User: The target is a UspA domain-containing protein from candidate division MSBL1, possibly just one domain of it: MSEKILVAVDGSKYSKKAFEYSLNEAKQLNKSITILKVVPTLGYPENLFDESIKSKVEEAENLTQKWKNEAKNENVEANAEVMIEEDAATGIAKYADKENFDLIILGSRGKTDLETVHLGSVSEGVVKRARCPVLVIR

The starting minibinder is: MDEELEEKVLKAAEEIAKKIDSERLAKYFKSAVKGAFRQGKNGEYSYALYFNTNDKRYTVEIDEDGEISLEEEEL

Co-folded model of the target and the binder:
């Protein structure tokens, strides 16, 4: 009731660190977390759209469910959520606002970001768009 | 030394929270800073906390050594 925590993930080691931070915080505060994976749609032709997106959604469901189970093993209640949106940063910020989250937790980079960047494109996009505090774990 | 750094972090959080119009979001911003300091205290994490108002972005960064930086930028 007090604090709603959203952790956005893509399966990378960076999002794993953010997830682990979120678990520790949830345990300390006796709160639940929501694990969100956004499946982006930008650039898909209509005739390939359904099959490509369906496969990515299944992958996202497997990921979020796996980490929800890890949370359960740590006695942290978690919700697993998958969202389809044009791009990931937009999806994360919109979901957090629509569902009234109080804090977004992210890793500093995603799967495709170069090791040399300080802040990945998704994380930077969320920071620019979010209406609540955004915590980036490095 | 660690108490001095904790006091500095919490003071920064209070100063930024005063600029947040929503009492609810100000509370959660301060809670997030406290949590980040608590978990970073043992050197396990470095992090940055961001919050936007209508015209500014506030950033609180804490590195692995506990060094703090505070930034304001116009949007």
């Amino acid at each position: 009731m007090s604090e709603k925590i959203l952790v956005a993930v893509d399966g990378s080691k960076y999002s794993k660190k953010a997830f682990e931070y979120s678990l520790n915080e949830a345990k300390q505060l006796n709160k639940s977390i929501t694990i969100l994976k956004v499946v982006p749609t930008l650039g898909y032709p209509e005739n390939l759209f359904d099959e490509s997106i369906k496969s990515k959604v299944e992958e996202a469901e497997n990921l979020t469910q796996k980490w929800k189970n890890e949370a359960k093993n740590e006695n942290v209640e978690a919700n697993a959520e998958v969202m389809i949106e044009e791009d990931a940063a937009t999806g994360i910020a919109k979901y957090a606002d629509k569902e009234n989250f109080d804090l977004i937790i992210l890793g500093s980079r995603g799967k495709t970001d170069l090791e040399t960047v300080h802040l990945g494109s998704v994380s930077e996009g969320v920071v620019k768009r979010a209406r609540c505090p955004v915590l980036v774990i490095r | 030394m660690d108490e001095e750094l904790e006091e500095k972090v919490l003071k920064a959080a209070e100063e930024i929270a005063k600029k947040i119009d929503s009492e609810r979001l100000a509370k959660y911003f301060k809670s997030a800073v406290k949590g980040a300091f608590r978990q970073g205290k043992n050197g396990e994490y470095s992090y940055a906390l961001y919050f936007n108002t209508n015209d500014k972005r506030y950033t609180v960064e804490i590195d692995e050594d506990g060094e703090i930086s505070l930034e304001e930028e116009e949007l």

Where does it sit?

Reply: The binder's first strand pairs with the target's last strand, from Val134 through to Arg138. Its second helix lies across target Leu103 and Pro133, reaching Asp102 at one end and Tyr21 and Glu25 at the other. All structures and binding effects here are computed, not measured.

User: Each trial mutates the incumbent, the best binder so far. Does Y47A/E61D improve binding, or is it a liability?

Reply: It greatly improves predicted binding and becomes the incumbent. On the first strand, Tyr47 rests against target Leu135 and Ile137; alanine gives that up, while its backbone hydrogen-bonds to target Arg138. On the second strand, Asp61 keeps the glutamate's salt bridge to that arginine, which binder Ser46 now also hydrogen-bonds through an added contact. A better fit around Arg138 may be responsible, but neither mutation is isolated.

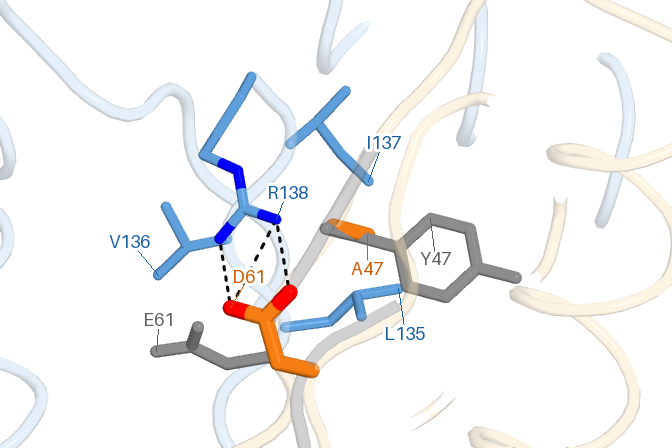
Y47A/E61D beside target Leu135, Ile137 and Arg138, with old side chains gray, new ones orange and target residues blue. Only one of the repeated predictions is pictured each time, with dashes for its possible hydrogen bonds; only those that persist from model to model count as bonds in the text.

User: Is binding impaired by R38E/L49R?

Reply: Yes, severely, in the prediction. Helix residue Arg38 forms a salt bridge with target Glu25 and touches Gln28; glutamate holds neither contact and may be repelled. Strand residue 49 still meets target Leu135, but now brings a charge to a nonpolar surface. Either change could hurt.

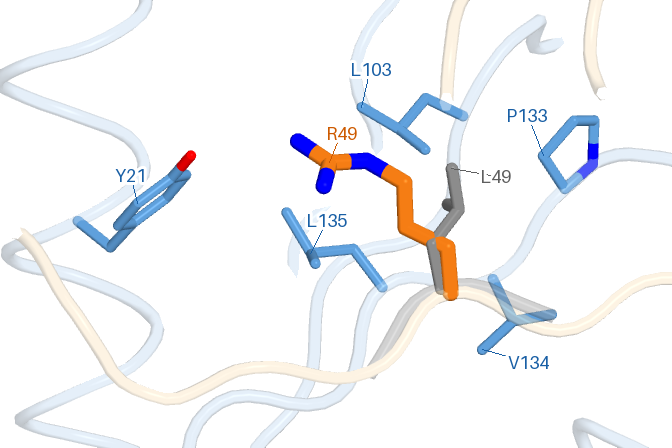
L49R near target Leu103, Pro133 and Leu135.

User: Is the F51K variant a weaker or stronger partner for the target?

Reply: Stronger, the prediction says, so it is carried forward. Phe51, on the first strand, lies against target Cys132 and Pro133. Lysine keeps the proline contact and hydrogen-bonds to the backbone of target Arg131. The spot seems to suit a carbon chain with a polar tip.

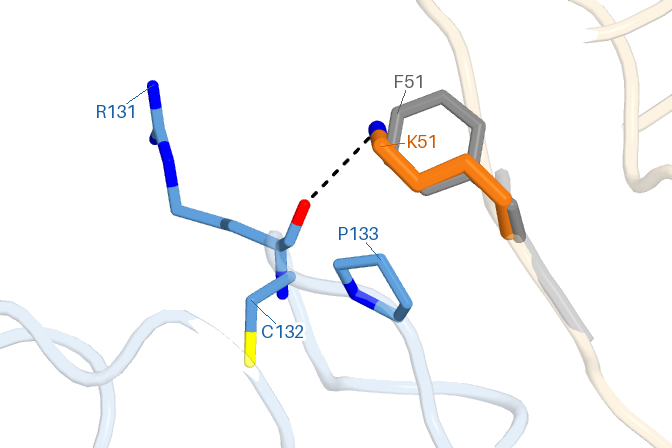
F51K beside target Arg131, Cys132 and Pro133.

User: Describe the binding consequence of S46D.

Reply: Decline, and a steep one as modelled. Ser46, in the loop before the first strand, hydrogen-bonds to target Arg138. Aspartate keeps the backbone pairing and adds a salt bridge, which looks attractive. Elsewhere, binder Arg24 and Asn52 lose hydrogen bonds to target Ser2 and Ala130, though Asn52 gains one to Lys128. The local contacts don't explain the drop.

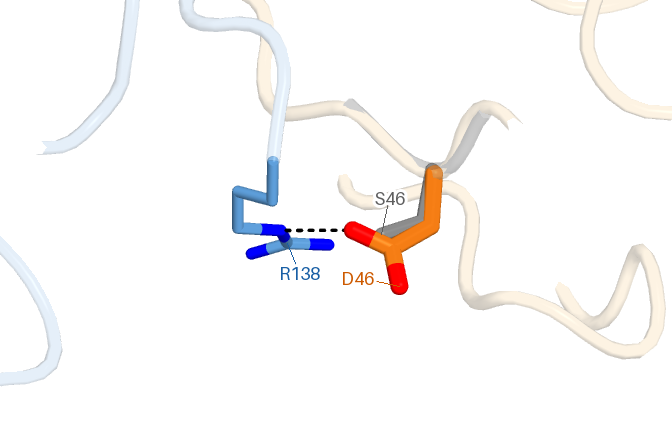
S46D beside target Arg138.

User: True or false: S46D/A48T would cost the binder some of its binding.

Reply: True, a large loss is predicted. Asp46 lies against target Arg138, this time without a salt bridge, and strand residue Thr48 keeps alanine's backbone pairing with target Val136. Since S46D does badly alone, it may account for much of this.

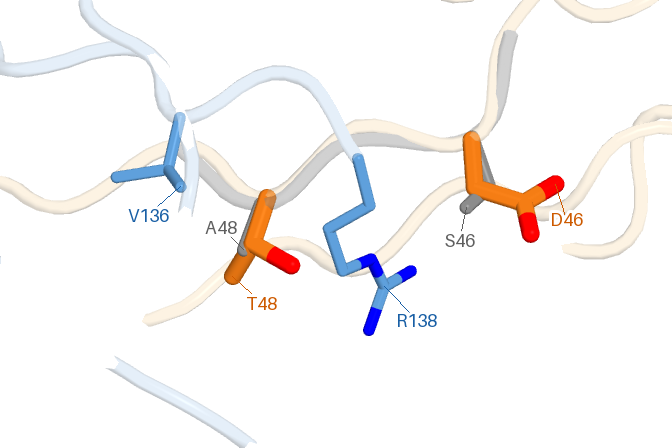
S46D/A48T beside target Val136 and Arg138.

User: I'm worried R24K might wreck binding. Should I be?

Reply: Yes, binding is predicted to worsen sharply. Helix residue Arg24 touches target Met1, hydrogen-bonds to the Ser2 backbone and forms a salt bridge with Asp102. Lysine retains only the bridge, and binder Gln39 loses its hydrogen bond to target Asn24. Arginine's broad, branched tip probably reaches partners that a single amino group cannot.

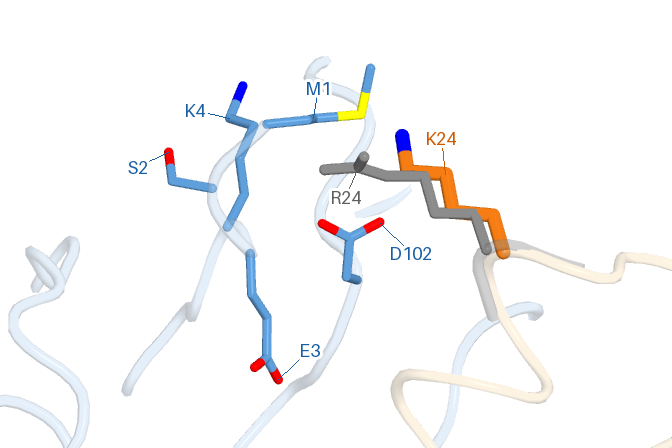
R24K near target Met1, Ser2 and Asp102.

User: Does A48T alone improve binding, or is it a liability?

Reply: It's a predicted liability, though a more moderate one. Threonine preserves the pairing with target Val136 and adds a hydrogen bond to Arg138. However, binder Ala47 loses its own bond to that arginine, and binder Arg57 leaves target Lys128. The new bond may simply displace a more useful arrangement.

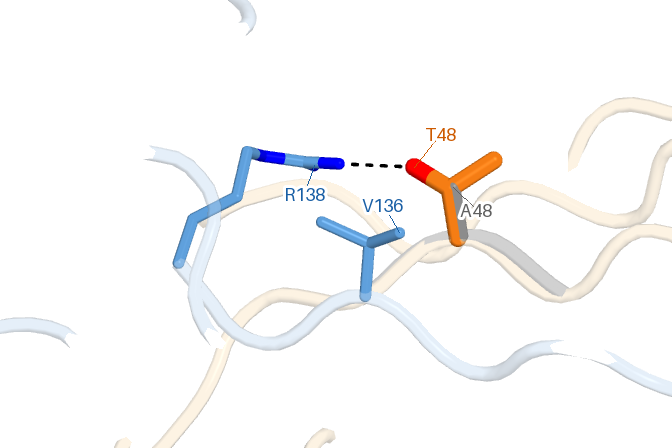
A48T beside target Val136 and Arg138.

User: Is binding impaired by E44D/A47G/D61L?

Reply: Yes, the modelled impairment is large. Loop residue 44 goes from grazing target Lys17 to having no stable contact. Gly47 lacks alanine's backbone bond to target Arg138, and uncharged Leu61 cannot replace aspartate's salt bridge to it. Losing these links to the arginine is a plausible cause, but the mutations can't be separated.

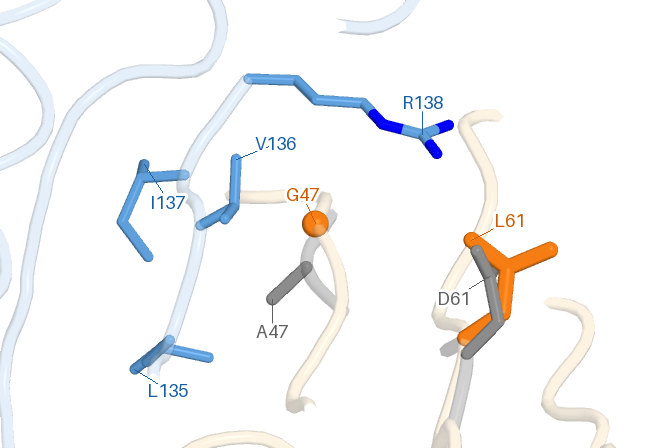
A47G and D61L near target Ile137 and Arg138.

User: Is the L25I/R57I variant a weaker or stronger partner?

Reply: Much weaker, it appears from the prediction. In the helix, Leu25 touches target Asp102 and Cys132, whereas isoleucine meets Pro133 instead. On the second strand, Arg57 spans target Val127 and Lys128; the shorter isoleucine reaches only Val127. Binder Arg24, Tyr28 and Gln39 also lose hydrogen bonds, suggesting that the helix sits differently.

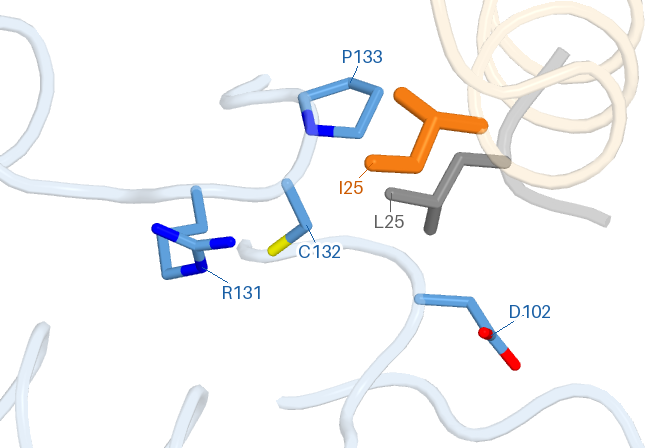
L25I near target Asp102, Cys132 and Pro133.

User: What does A47V/A48G/Y50H do to binding?

Reply: Decline, predicted to be large. All lie on the first strand. Val47 adds contact with target Leu135 and Ile137, and the backbone pairing survives. But Tyr50 covers target Val127 and Val136, while the smaller, more polar histidine covers only Val127. Glycine at 48 may also make the strand too flexible.

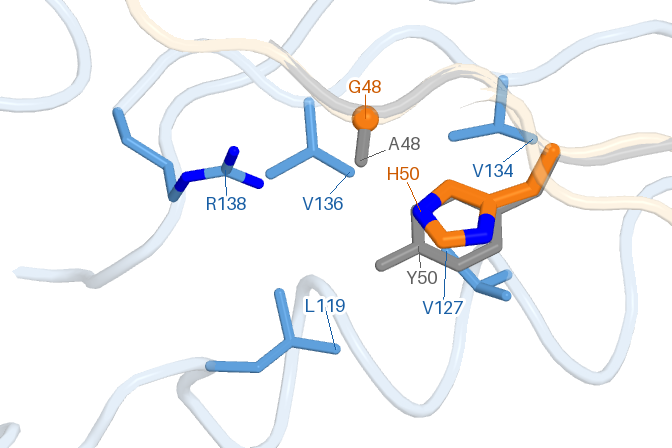
Y50H and A48G near target Val127, Val134 and Val136.

User: True or false: L25A/L49Q/I62S would cost the binder some binding.

Reply: True, it is predicted to do far worse, and the binder can't be placed reliably, so its new contacts are unknown. In the incumbent, Leu25 meets target Asp102 and Cys132, Leu49 meets Leu135, and Ile62 on the second strand brushes Arg138. Removing these hydrophobic side chains could undermine the interface or the binder's own fold.

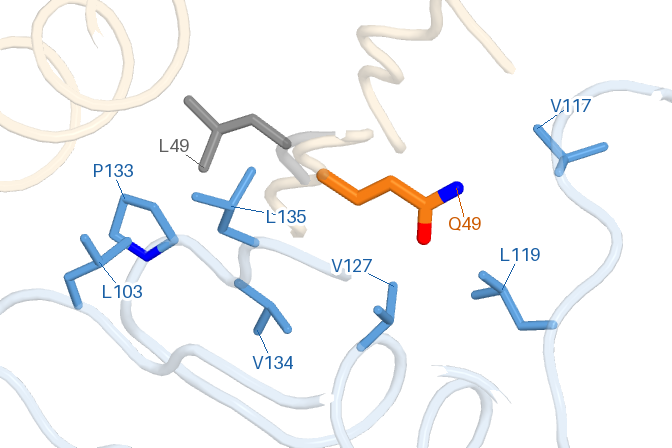
L49Q near target Leu103, Pro133 and Leu135.

User: Should I worry that A36Q/Y50H might wreck binding?

Reply: Yes, it is expected to be much worse. Helix residue Ala36 hydrogen-bonds through its backbone to target Tyr21; glutamine only skims Tyr21 and Ile137. His50 again misses target Val136. That recurring loss suggests tyrosine's coverage matters, although Y50H never appears alone.

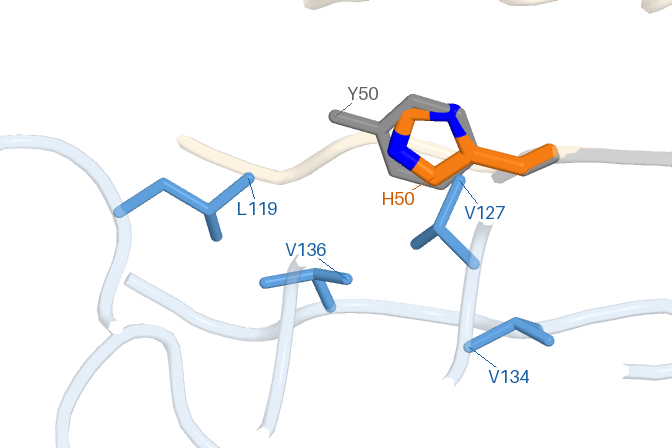
Y50H near target Val127 and Val136.

User: Does G35Y/A36Y/Y45N improve binding, or is it a liability?

Reply: It's a major liability in the prediction. Tyr35 touches target Tyr21 and Asn24, and Tyr36 touches Ile137, but both helix positions lose their backbone bonds to Tyr21. In the loop, Tyr45 covers target Lys17, Tyr21 and Ile137; asparagine offers just a hydrogen bond to Lys17. The added rings may hold the helix away while the loop loses its aromatic support.

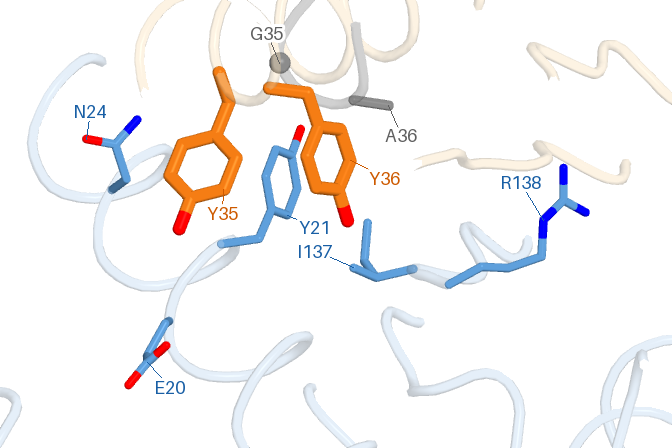
G35Y and A36Y near target Tyr21, Asn24 and Ile137, with the old binder laid onto the new pose.

User: Is binding impaired by S46D/N52K/R57I?

Reply: Yes, heavily, as computed. Asn52, on the first strand, hydrogen-bonds to the backbone of target Val127 and Ala130; lysine merely leans on Lys128, a like charge. Ile57 again falls short of that lysine, and Asp46 bridges to target Arg138. With S46D already unfavorable alone, the others' share is uncertain.

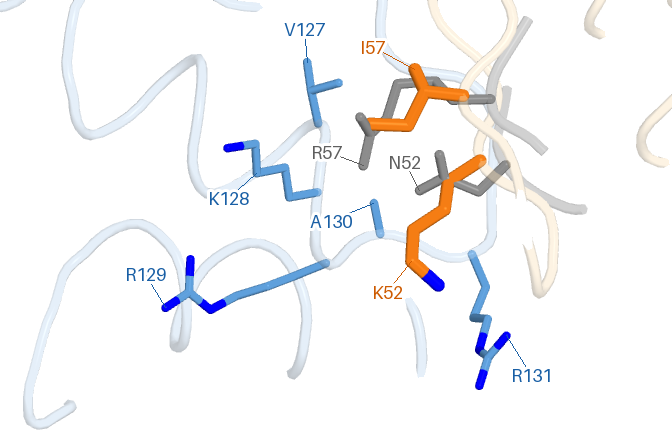
N52K and R57I near target Val127, Lys128 and Ala130.

User: Is the S46D/I62M variant a weaker or stronger partner?

Reply: Far weaker, by prediction. Asp46 forms its salt bridge with target Arg138, and Met62 makes a backbone hydrogen bond where isoleucine only brushes that arginine. Meanwhile, binder Arg24, Leu25 and Tyr28 lose contacts with target Ser2, Cys132 and Met1, respectively. Extra bonds at Arg138 apparently don't rescue S46D.

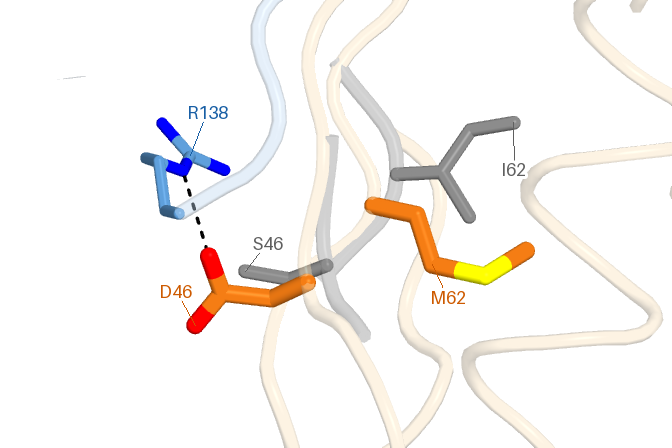
S46D/I62M beside target Arg138.

User: A verdict on the binding consequence of A36V/A47G/L49V?

Reply: Improvement, as modelled, making this the incumbent. Val36 keeps the backbone bond to target Tyr21 and reaches Leu135, while the shortened Val49 now only grazes that leucine. Gly47 gives up its bond to target Arg138. Binder Leu25, Gln39 and Lys51 gain contact with target Pro133, Asn24 and Cys132, respectively, though Tyr28 loses its bond to Met1. The valines may share the space over Leu135 more comfortably, but no mutation can be credited individually.

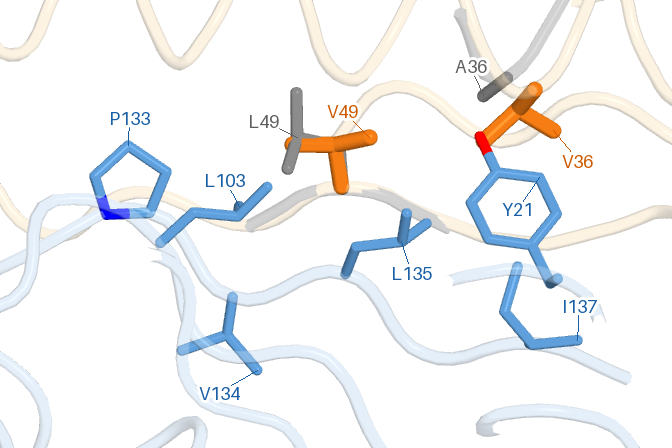
L49V and A36V near target Tyr21, Pro133 and Leu135.

User: Which design is best overall?

Reply: That one, carrying A36V/Y47G/L49V/F51K/E61D relative to the start: MDEELEEKVLKAAEEIAKKIDSERLAKYFKSAVKGVFRQGKNGEYSGAVYKNTNDKRYTVDIDEDGEISLEEEEL

Its predicted binding is far better than the starting design's, and its interface is modelled with confidence.

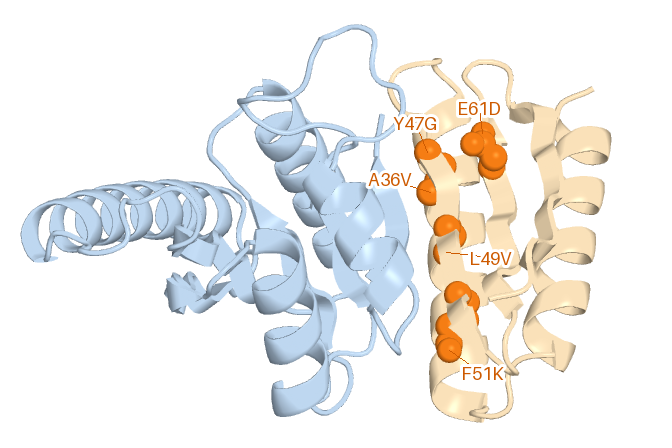
The final complex, with the target pale blue, the binder pale orange and side chains that differ from the start as orange spheres.

User: So what does this target want from a binder?

Reply: The predictions favor a strand whose backbone at binder positions 46, 48 and 50 pairs with target Arg138, Val136 and Val134, with a helix over the neighboring nonpolar patch. Single mutations give the firmest guidance on the binder's side chains: arginine over lysine at 24, serine over aspartate at 46, alanine over threonine at 48, and lysine over phenylalanine at 51.

Combined mutations point more tentatively to small residues at 35 and 47, modest hydrophobic ones at 36 and 49, leucine at 25, and tyrosines at 45 and 50 covering target Tyr21, Ile137, Val127 and Val136. Around the edges, the favored design keeps Arg38 for target Glu25, Asp61 for Arg138, Asn52 for the backbone at Val127 and Ala130, and Arg57 across Val127 and Lys128.

The predictions discourage bulky rings at binder positions 35 and 36, polar or charged groups at 49, and removing the existing salt bridges. They also warn against trusting an added bond to target Arg138, since even a new salt bridge can accompany much weaker predicted binding.